The target was an OsmC family protein from Desulfovibrionaceae, possibly a single domain of the full protein. The site was a largely helical surface with short adjoining loops, and the binder was a nanobody. All structures and binding outcomes here came from computational prediction, not measurement.

Target sequence: MNMTISYSRQGDVHTIETGGAALPKIVIDNTGVPENQRGGTAKQLLGSAAVFCYMSALLGSLDARGVKYENATATATLEVGPNDLGQGRVKKITIDAAVTLPGEDAPTFERVAKIMKQGCLITGSLHEGVEMAYNLHPEYKD

Starting nanobody: EVQLVESGGGLVQAGGSLRLSCVASGITFSEDDTAWYRQPPGNERDWVATIDDDYKYYADSVKGRFTVSRDNAKNTLYLQMNSLEPEDTATYYCWDFFNQIWGQGTLVTVSS

Structure prediction before any mutation:
């Protein structure tokens, strides 16, 4: 099953259409944003996907064990550094997740925590690496 | 080609039994986190049962009546439903937490 994400740009506004119901579009509007404050958006989106995927898996596993958690929060911290060729890369993403749950569910949480060591679909894909292909289709004007 | 396929649904009288199966293809069920959910007509999808290795968890509404199991050699998840009641009427789905994939569902109708 393939998912298609579409990008377009008009002026300083970038639009990404996801085709999803809950997040149909992402609008990145640099209109009026000073040049030295632009940038990092792709890393922000990567971190967003990682933290959302991880938390969805964690909370879903708790839900499917009858655990009534509250105050679910998380942060994703991205470390950027060069590879061997001096190119910038996201080298590490650390997710810190916190939930509040009944003390009686501690043994169940320990099982969930053990399962979560393998992460989720997105973080697992990043850990294994993803094959990339690039196709350029220029159109030349007179 | 990556999919979960449920089967075993049908029409059954109250007090009866059914065994649902969910077969994974294109992936292996996660060893530690697979579950059954159900969606009653016109309602939201509700959790039913989870199996994690040898640990089994059940929603209060089905505890004592339903049993979840897995056959790893057949890449198949099962739900044995006994003492069925009309309120068990729903489309039953399997879910694999690691792969984040749903099956298409199998309809169970319990007549009074």
């Amino acid at each position: 099953m393939n998912m298609t994400i579409s990008y377009s740009r008009q002026g300083d506004v970038h639009t990404i259409e996801t085709g999803g119901a809950a997040l149909p579009k992402i609008v990145i509007d640099n209109t009026g944003v000073p040049e030295n404050q632009r940038g990092g958006t792709a890393k922000q989106l990567l971190g967003s996907a990682a933290v959302f995927c991880y938390m969805s898996a964690l909370l879903g596993s708790l839900d499917a064990r009858g655990v009534k958690y509250e105050n679910a929060t998380a942060t994703a911290t991205l470390e950027v550094g060069p590879n061997d060729l001096g190119q910038g890369r996201v080298k590490k993403i650390t997710i810190d997740a916190a939930v509040t749950l009944p003390g009686e569910d501690a043994p169940t949480f320990e099982r969930v925590a053990k399962i979560m060591k393998q992460g989720c679909l997105i973080t697992g894909s990043l850990h294994e690496g993803v094959e990339m292909a690039y196709n350029l289709h220029p159109e030349y004007k007179d | 080609e990556v999919q979960l396929v449920e089967s075993g649904g049908g029409l059954v009288q109250a007090g009866g039994s059914l065994r649902l199966s969910c077969v994974a293809s294109g992936i292996t069920f996660s060893e530690d986190d697979t579950a059954w959910y159900r969606q009653p007509p016109g309602n939201e999808r509700d959790w039913v049962a989870t199996i994690d290795d040898d640990y089994k968890y059940y929603a209060d509404s089905v505890k004592g009546r339903f049993t979840v199991s897995r056959d790893n050699a057949k890449n198949t998840l099962y739900l044995q439903m006994n003492s069925l009641e009309p309120e068990d009427t729903a489309t039953y789905y399997c879910w694999d937490f690691f792969n984040q994939i749903w099956g298409q569902g199998t309809l169970v109708t319990v007549s009074s």

Residues are numbered sequentially along each chain, not by an antibody scheme. In the starting model, the binder's Asp33 in CDR1 and Asp52 in CDR2 paired with target Arg65, and Asp52 also reached target Arg111. The binder's Trp47 and Thr50 hydrogen-bonded to the backbone of target Ala64, while CDR3 lay across target Gly60, Ser61, Gln118 and Leu121. Each round edited the best design so far, called the reference, beginning with this one.

The first round made D52R/Y55A in CDR2, which was predicted to be strongly detrimental to binding. Binder Asp52 had formed salt bridges with target Arg65 and Arg111, and binder Tyr55 had rested against Arg111. The variant could not be placed reliably. Putting a positive charge between two arginines was a plausible cause, though the lost aromatic ring may have contributed.

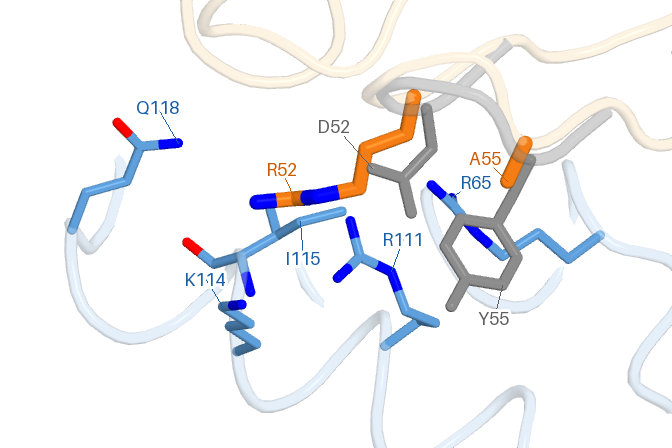
D52R/Y55A laid onto the earlier design's pose near target Arg65, Arg111 and Ile115, with old side chains gray, new ones orange and target residues blue. Here and below, any dashes link polar atoms that lie close in one sampled model; only those that persist from model to model count as bonds in the text.

Next came N99L/Q100D in CDR3, which hurt predicted binding. Binder position 99 only grazed target Leu121 as either residue. Gln100 had leaned on that leucine, but Asp100 found no lasting partner, and binder Asp32 lost its backbone hydrogen bond to target Arg65. A shorter, charged side chain may have been a poor neighbor for the leucine.

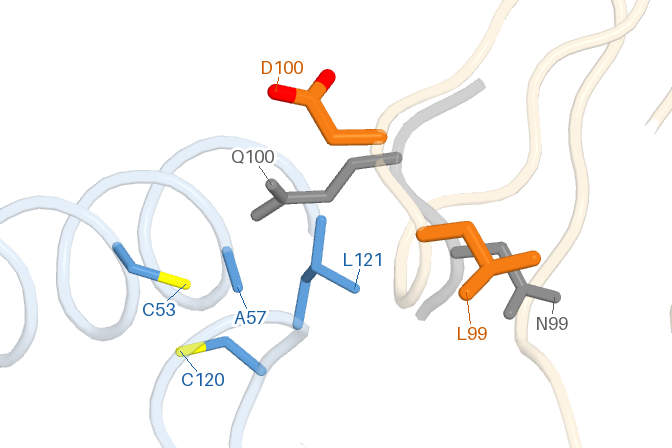
N99L/Q100D beside target Cys53, Ala57, Cys120 and Leu121.

The T50V/N99Y variant was predicted to bind far less tightly than the reference. Binder Thr50 in CDR2 had hydrogen-bonded to the backbone of target Ala64, and valine, though similar in shape, lacks the necessary hydroxyl. With no dependable model of the complex, that loss could not be separated from the added bulk of Tyr99 in CDR3.

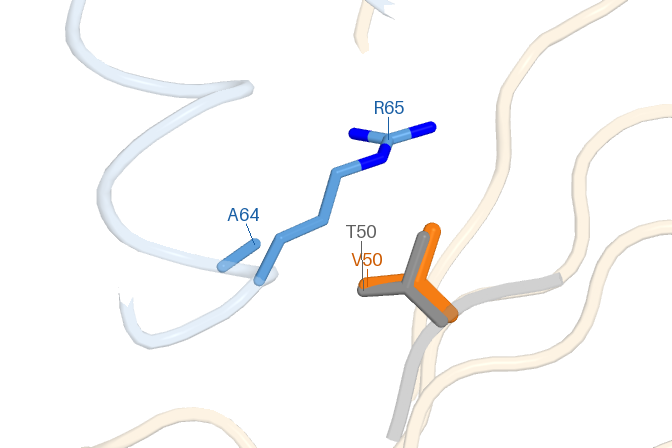
T50V beside target Ala64 and Arg65.

Predicted binding after D33E/D53S remained comparable, and the reference was kept. Binder Glu33 preserved the aspartate's hydrogen bond to target Ser61 and salt bridge with Arg65, suggesting that either acid could serve. Position 53 in CDR2 stayed at the fringe of target Arg111. Binder Asp32, Glu33 and Gln100 gave up some contacts at no evident net cost.

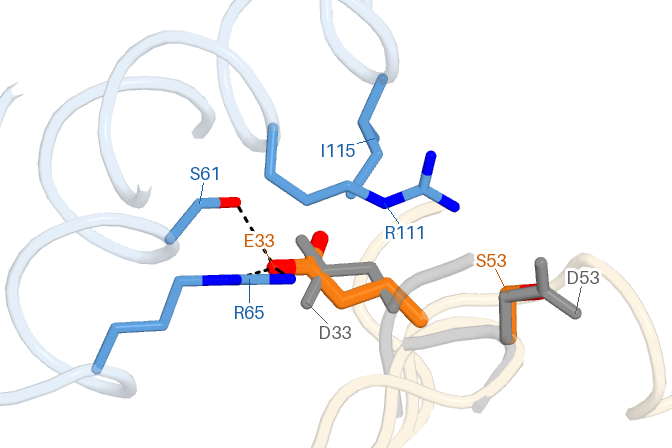
D33E/D53S with target Ser61, Arg65, Arg111 and Ile115.

Carrying Y57R/F98Y, the nanobody was expected to be a much weaker binder. Its Tyr57 in CDR2 had lain against target Arg65 and Thr108, and its Phe98 in CDR3 against Gln118. No trustworthy pose emerged. Replacing a ring beside Arg65 with another positive charge looked more disruptive than adding a hydroxyl at 98, but the edits were not separated.

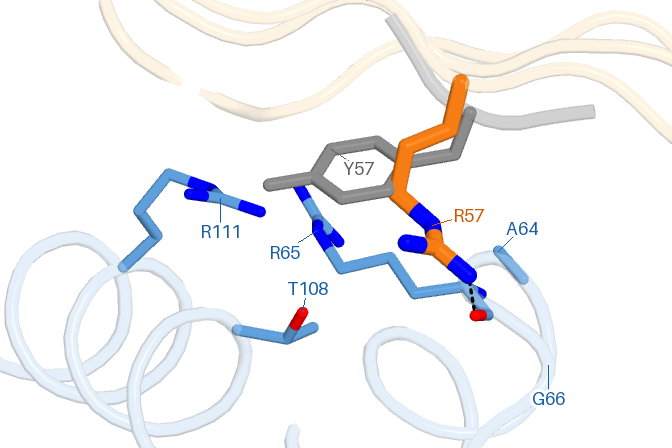
Y57R near target Arg65, Thr108 and Arg111.

The following round tried D33E/D52N, and the computed consequence was a large loss. The complex could not be modelled with confidence. Since Glu33 had been tolerated alongside Ser53, suspicion fell on binder Asn52. Asparagine keeps the size of aspartate but drops its charge, so the salt bridges to target Arg65 and Arg111 probably mattered more than shape.

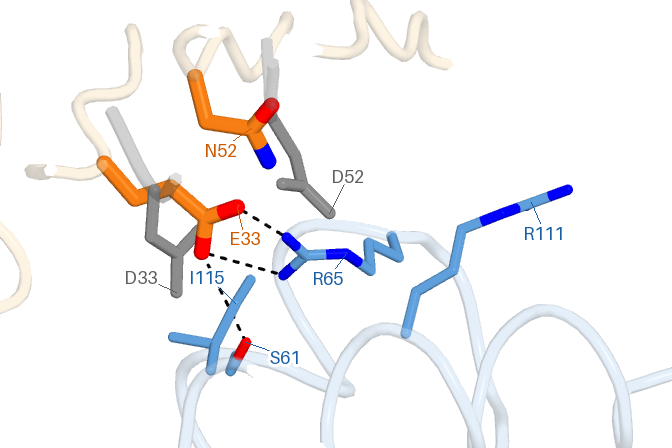
D33E/D52N with target Ser61, Arg65, Arg111 and Ile115.

For predicted binding, Y55D/Y57N was highly unfavorable. It removed the CDR2 rings that had covered target Arg111, Arg65 and Thr108, and left no credible pose. An acid near Arg111 might have seemed complementary, but the short polar pair apparently could not replace the broad surfaces of the tyrosines.

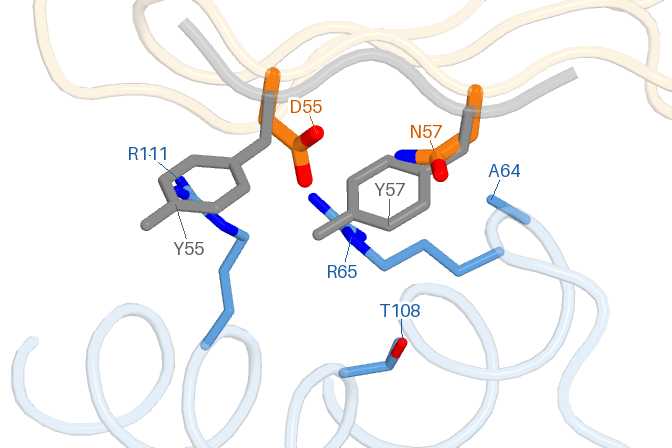
Y55D/Y57N near target Ala64, Arg65, Thr108 and Arg111.

Then came Y55R/F97R, which helped predicted binding and became the reference. In CDR3, Phe97 had sat over target Gly60, Ser61 and Ala64. Arg97 instead stretched along Ala57, Ser61, Ile115 and Met116 and hydrogen-bonded to the Gly119 backbone. The binder also gained a hydrogen bond from Tyr37 to target Asp63, contact between Trp95 and target Gly60, and a backbone pairing of Phe98 with target Leu121, while Asp32 and Gln100 lost contacts. Binder Arg55 still rested on target Arg111 despite their like charges. The long reach of Arg97 was therefore the likelier source of the gain, although neither edit was tested alone.

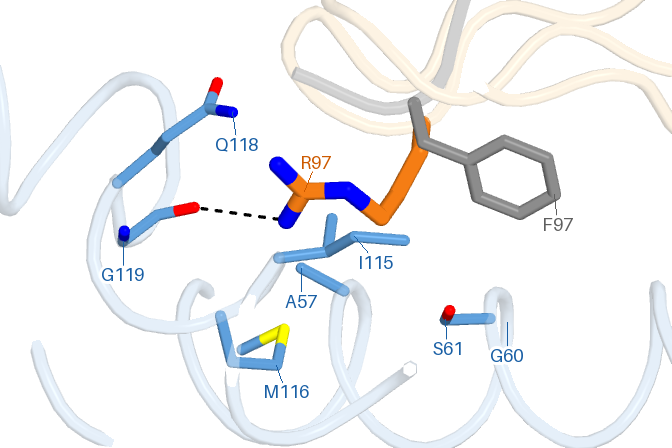
F97R among target Ala57, Gly60, Ser61, Ile115, Met116 and Gly119.

With R97D/N99R, the complex was predicted to be much less tight than the new reference, and its pose was uncertain. Aspartate at binder position 97 could neither span the surface from target Ala57 to Met116 nor donate a side-chain hydrogen bond to Gly119. An arginine at the peripheral position 99 evidently did not compensate.

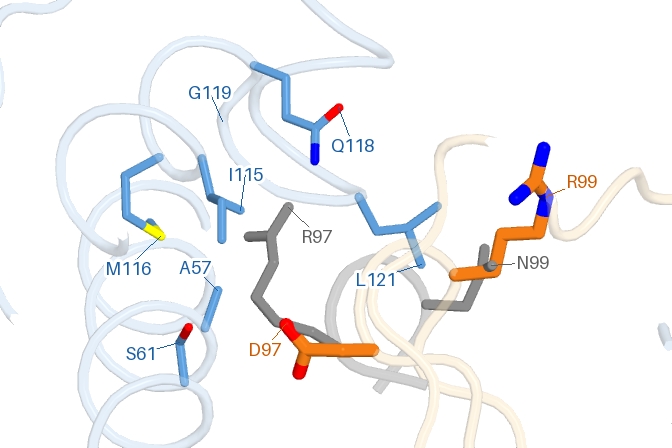
R97D/N99R near target Ala57, Ser61, Met116, Gly119 and Leu121.

Modelled binding after D53N/F98R improved, and both edits were carried forward. Binder Phe98 had covered target Gln118 through Leu121. Arg98 exchanged that broad contact and its backbone pairing for hydrogen bonds to Gln118 and the Ile115 backbone. Binder Gln100 returned to target Leu121, while Asp52 and Arg97 drew away from Ile115, and Arg97 from Met116 too. Position 53 remained marginal, so the new hydrogen bonds were the more plausible explanation.

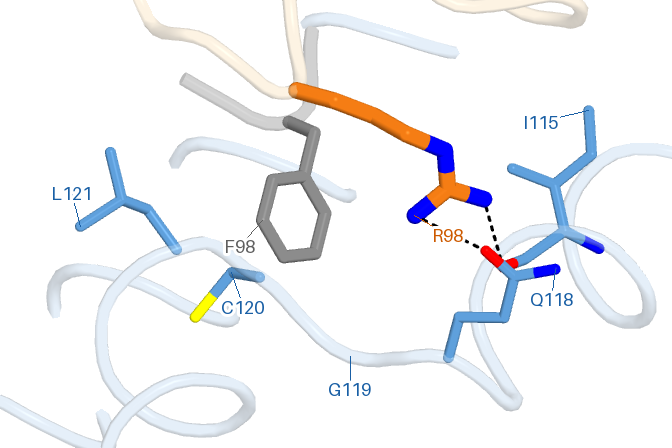
F98R beside target Ile115, Gln118, Gly119, Cys120 and Leu121.

Bearing D32L/R97V, the nanobody was predicted to bind about as well as the reference, which stayed in place. Leu32 in CDR1 kept contact with target Ile115 but lost the backbone hydrogen bond to Arg65, and Val97 touched only Ala57. Binder Arg98 left Ile115 and Gln118 to hydrogen-bond with target Ser61 and the Gly119 backbone. It may thus have taken over the job Arg97 had first performed.

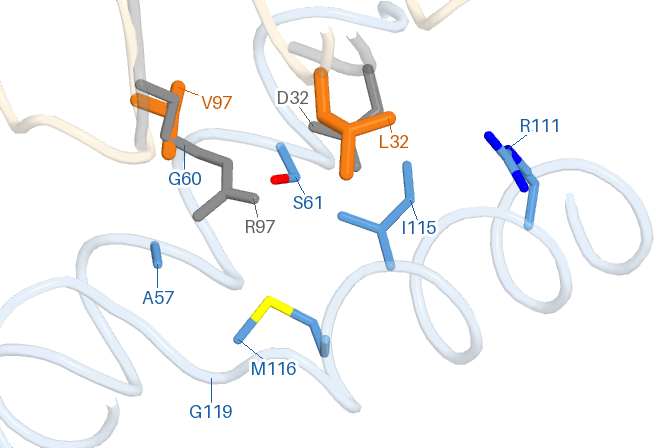
D32L/R97V with target Ala57, Ser61, Arg111, Ile115 and Gly119.

R97D/N99D followed, and the result was a large predicted loss. Binder Asp97 lay against target Ala57 and Gly60, and Asp99 hardly reached Leu121. This time binder Arg98 lost its hydrogen bonds without finding replacements, and Trp95 left target Gly60. Acids on either side may have diverted Arg98, and the small, uncharged target residues offered Asp97 no complementary charge.

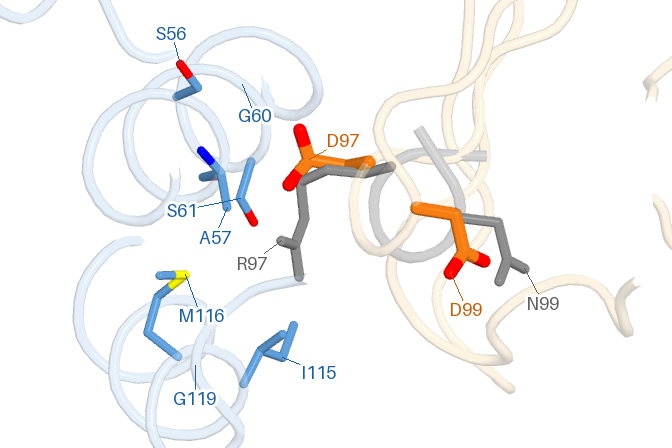
R97D/N99D near target Ser56, Ala57, Gly60 and Ser61.

In the prediction, R97M/R98T was detrimental to binding. Binder Met97 retained the arginine's contacts with target Ala57 and Ser61. Thr98, however, only brushed Gln118 and Leu121, and the hydrogen bonds of Arg98 disappeared. The contacts pointed to position 98 being too short, with no arginine left at 97 to reach across.

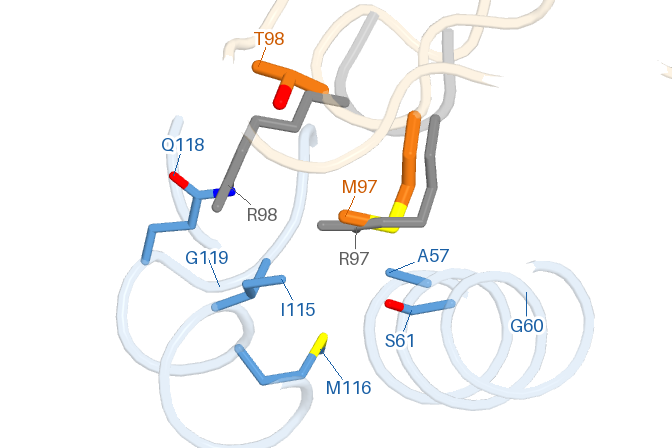
R97M/R98T with target Ala57, Ser61, Ile115 and Gln118.

The next round, R97F/R98F, restored the starting pair of phenylalanines and badly hurt predicted binding. Binder Phe98 regained its contacts along target Gln118 through Leu121, but Phe97 returned to Gly60, Ser61 and Ala64. Binder Tyr37, Trp47 and Trp95 lost contacts with target Asp63, Gly66 and Gly60, respectively. Because Phe98 had served reasonably beside Arg97, the ring at 97 probably kept this face of the nanobody from settling closely.

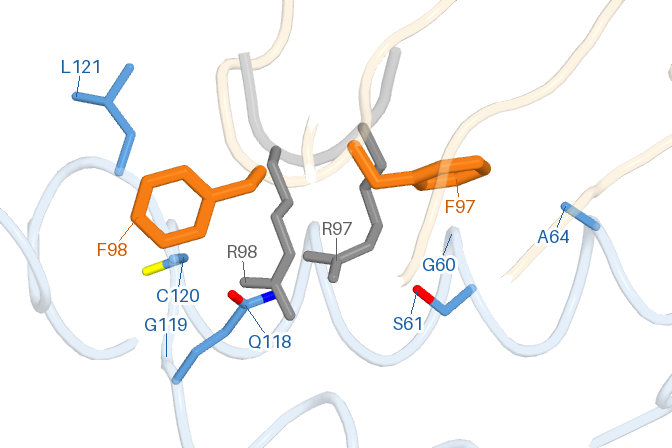
R97F/R98F with target Gly60, Ser61, Ala64 and Gln118 through Leu121.

The K56T/R98Y variant was predicted to bind more tightly and became the reference. Binder Tyr98 gave up the arginine's hydrogen bonds but covered target Gln118 through Leu121, restored the backbone pairing with Leu121 and hydrogen-bonded to the Cys120 backbone, which Phe98 had not done. Binder Arg97 again reached target Ile115, Met116 and Gly119. Elsewhere, binder Glu31 made a backbone hydrogen bond to target Gln118, Asp54 a salt bridge with Arg111, and Tyr57 a hydrogen bond to Arg65, while Asp32 left Ile115 and Gln100 left Leu121. Position 56 in CDR2 had no persistent contact either way, though removing its charge could have helped indirectly. Tyr98 had also appeared in the unfavorable Y57R/F98Y pair, so either Arg57 or the different background probably explained that result.

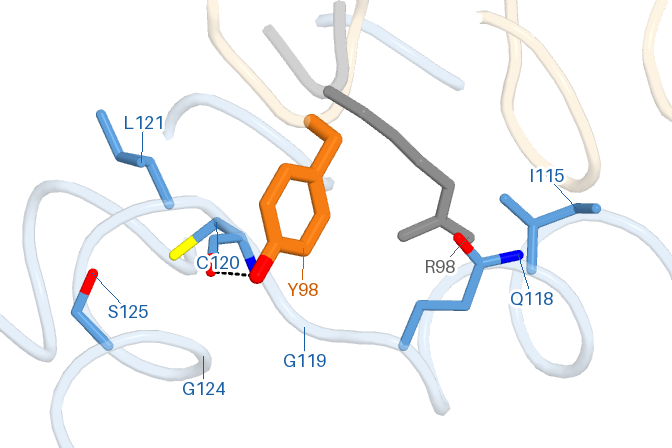
R98Y beside target Gln118, Gly119, Cys120, Leu121 and Ser125.

Computed binding after E31A/Y98I deteriorated sharply. Binder Ile98 scarcely met target Leu121, losing the ring's coverage and hydrogen bonds, and Ala31 in CDR1 no longer held Gln118. The bonds from binder Asp54 and Tyr57 to the target arginines also vanished, and renewed contacts from Asp32 and Gln100 did not make up for them. A branched side chain probably fitted this stretch poorly, although Ala31 may have shared responsibility.

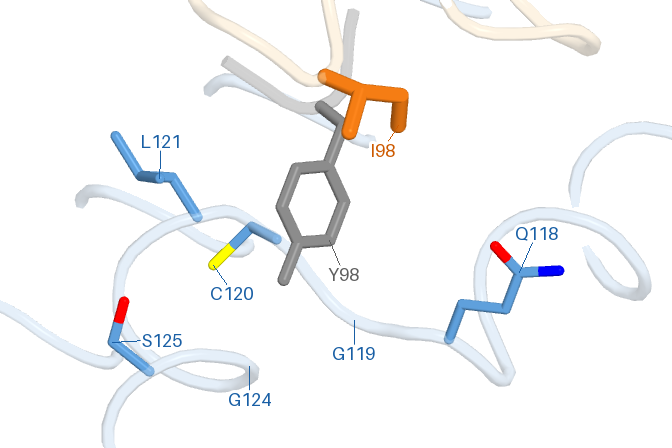
Y98I beside target Gln118, Gly119, Cys120 and Leu121.

Carrying R97Y/Y98L, the nanobody was expected to be a far weaker binder, with no reliable pose. The edits removed the side chains that had hydrogen-bonded to the backbones of target Gly119 and Cys120. The outcome was consistent with a ring being awkward at binder position 97 and an aliphatic residue being inadequate at 98, without distinguishing the two.

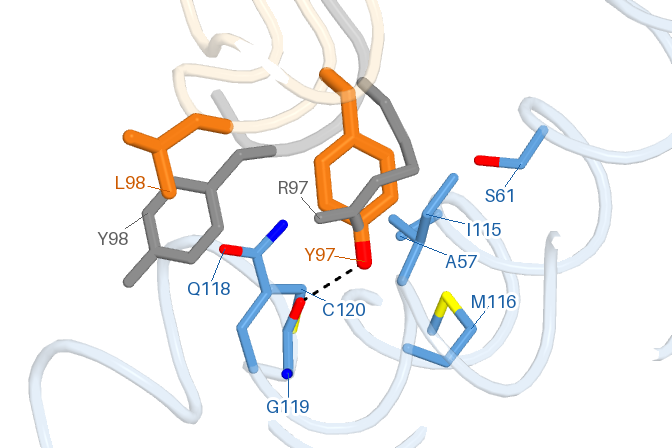
R97Y/Y98L near target Ala57, Ser61, Ile115, Gly119 and Cys120.

N53Y/Q100L made no clear difference to predicted binding and was not adopted. Binder Tyr53 reached further than asparagine, hydrogen-bonding to target Arg111 and lying against it and Ile115. Binder Leu100 exchanged the glutamine's hydrogen bond to the target Cys53 backbone for nonpolar contact with Cys53, Ser56 and Ala57. Gains and losses may have cancelled, or both positions may simply have been permissive.

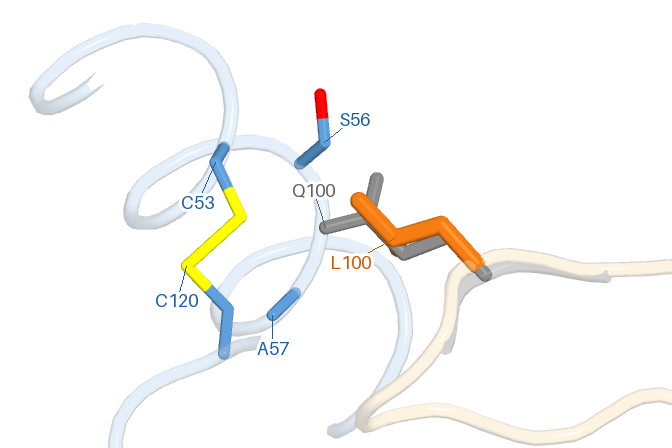
Q100L beside target Cys53, Ser56, Ala57 and Cys120.

The best design overall came from the K56T/R98Y round and differed from the start by D53N/Y55R/K56T/F97R/F98Y. It was predicted to bind far better than the starting nanobody, with a confidently modelled interface.

Final nanobody: EVQLVESGGGLVQAGGSLRLSCVASGITFSEDDTAWYRQPPGNERDWVATIDNDRTYYADSVKGRFTVSRDNAKNTLYLQMNSLEPEDTATYYCWDRYNQIWGQGTLVTVSS

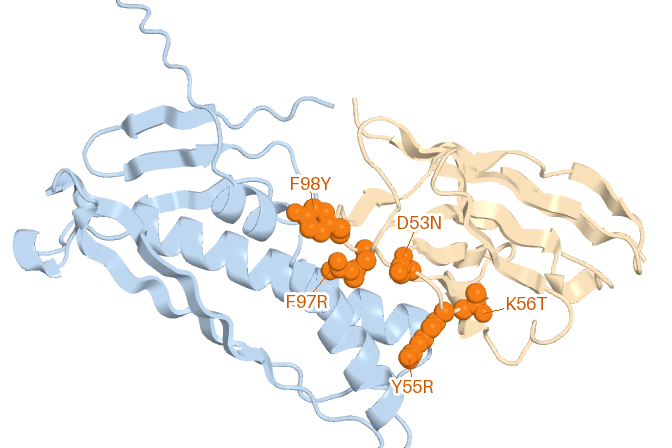
The whole final complex, with the target pale blue, the binder pale orange and side chains that differ from the start as orange spheres.

Overall, the predictions favored a binder that met the target's arginines with acids and reached its exposed backbone with long hydrogen-bonding side chains. On the binder, that meant an acid at 33 for target Ser61 and Arg65, aspartate at 52 between Arg65 and Arg111, and tyrosine at 57 against Arg65, supported by Asp54. Binder Trp47 and Thr50 held the target Ala64 backbone, with Tyr37 and Trp95 meeting Asp63 and Gly60. In CDR3, the preferred pair was Arg97, reaching target Gly119, and Tyr98, covering Gln118 through Leu121. Arginine also served at 98, where it appeared to make valine tolerable at 97. Binder positions 32 and 53 accepted varied chemistry, 55 accepted tyrosine or arginine, and 100 accepted glutamine or leucine.

The predictions disfavored losing the charge at binder position 52, the hydroxyl at 50 or the ring at 57. They also disfavored acids or rings at 97, threonine or aliphatic residues at 98, and aspartate at 99 or 100. Every edit was tested in a pair, so these preferences remained inferences, best supported where several rounds agreed.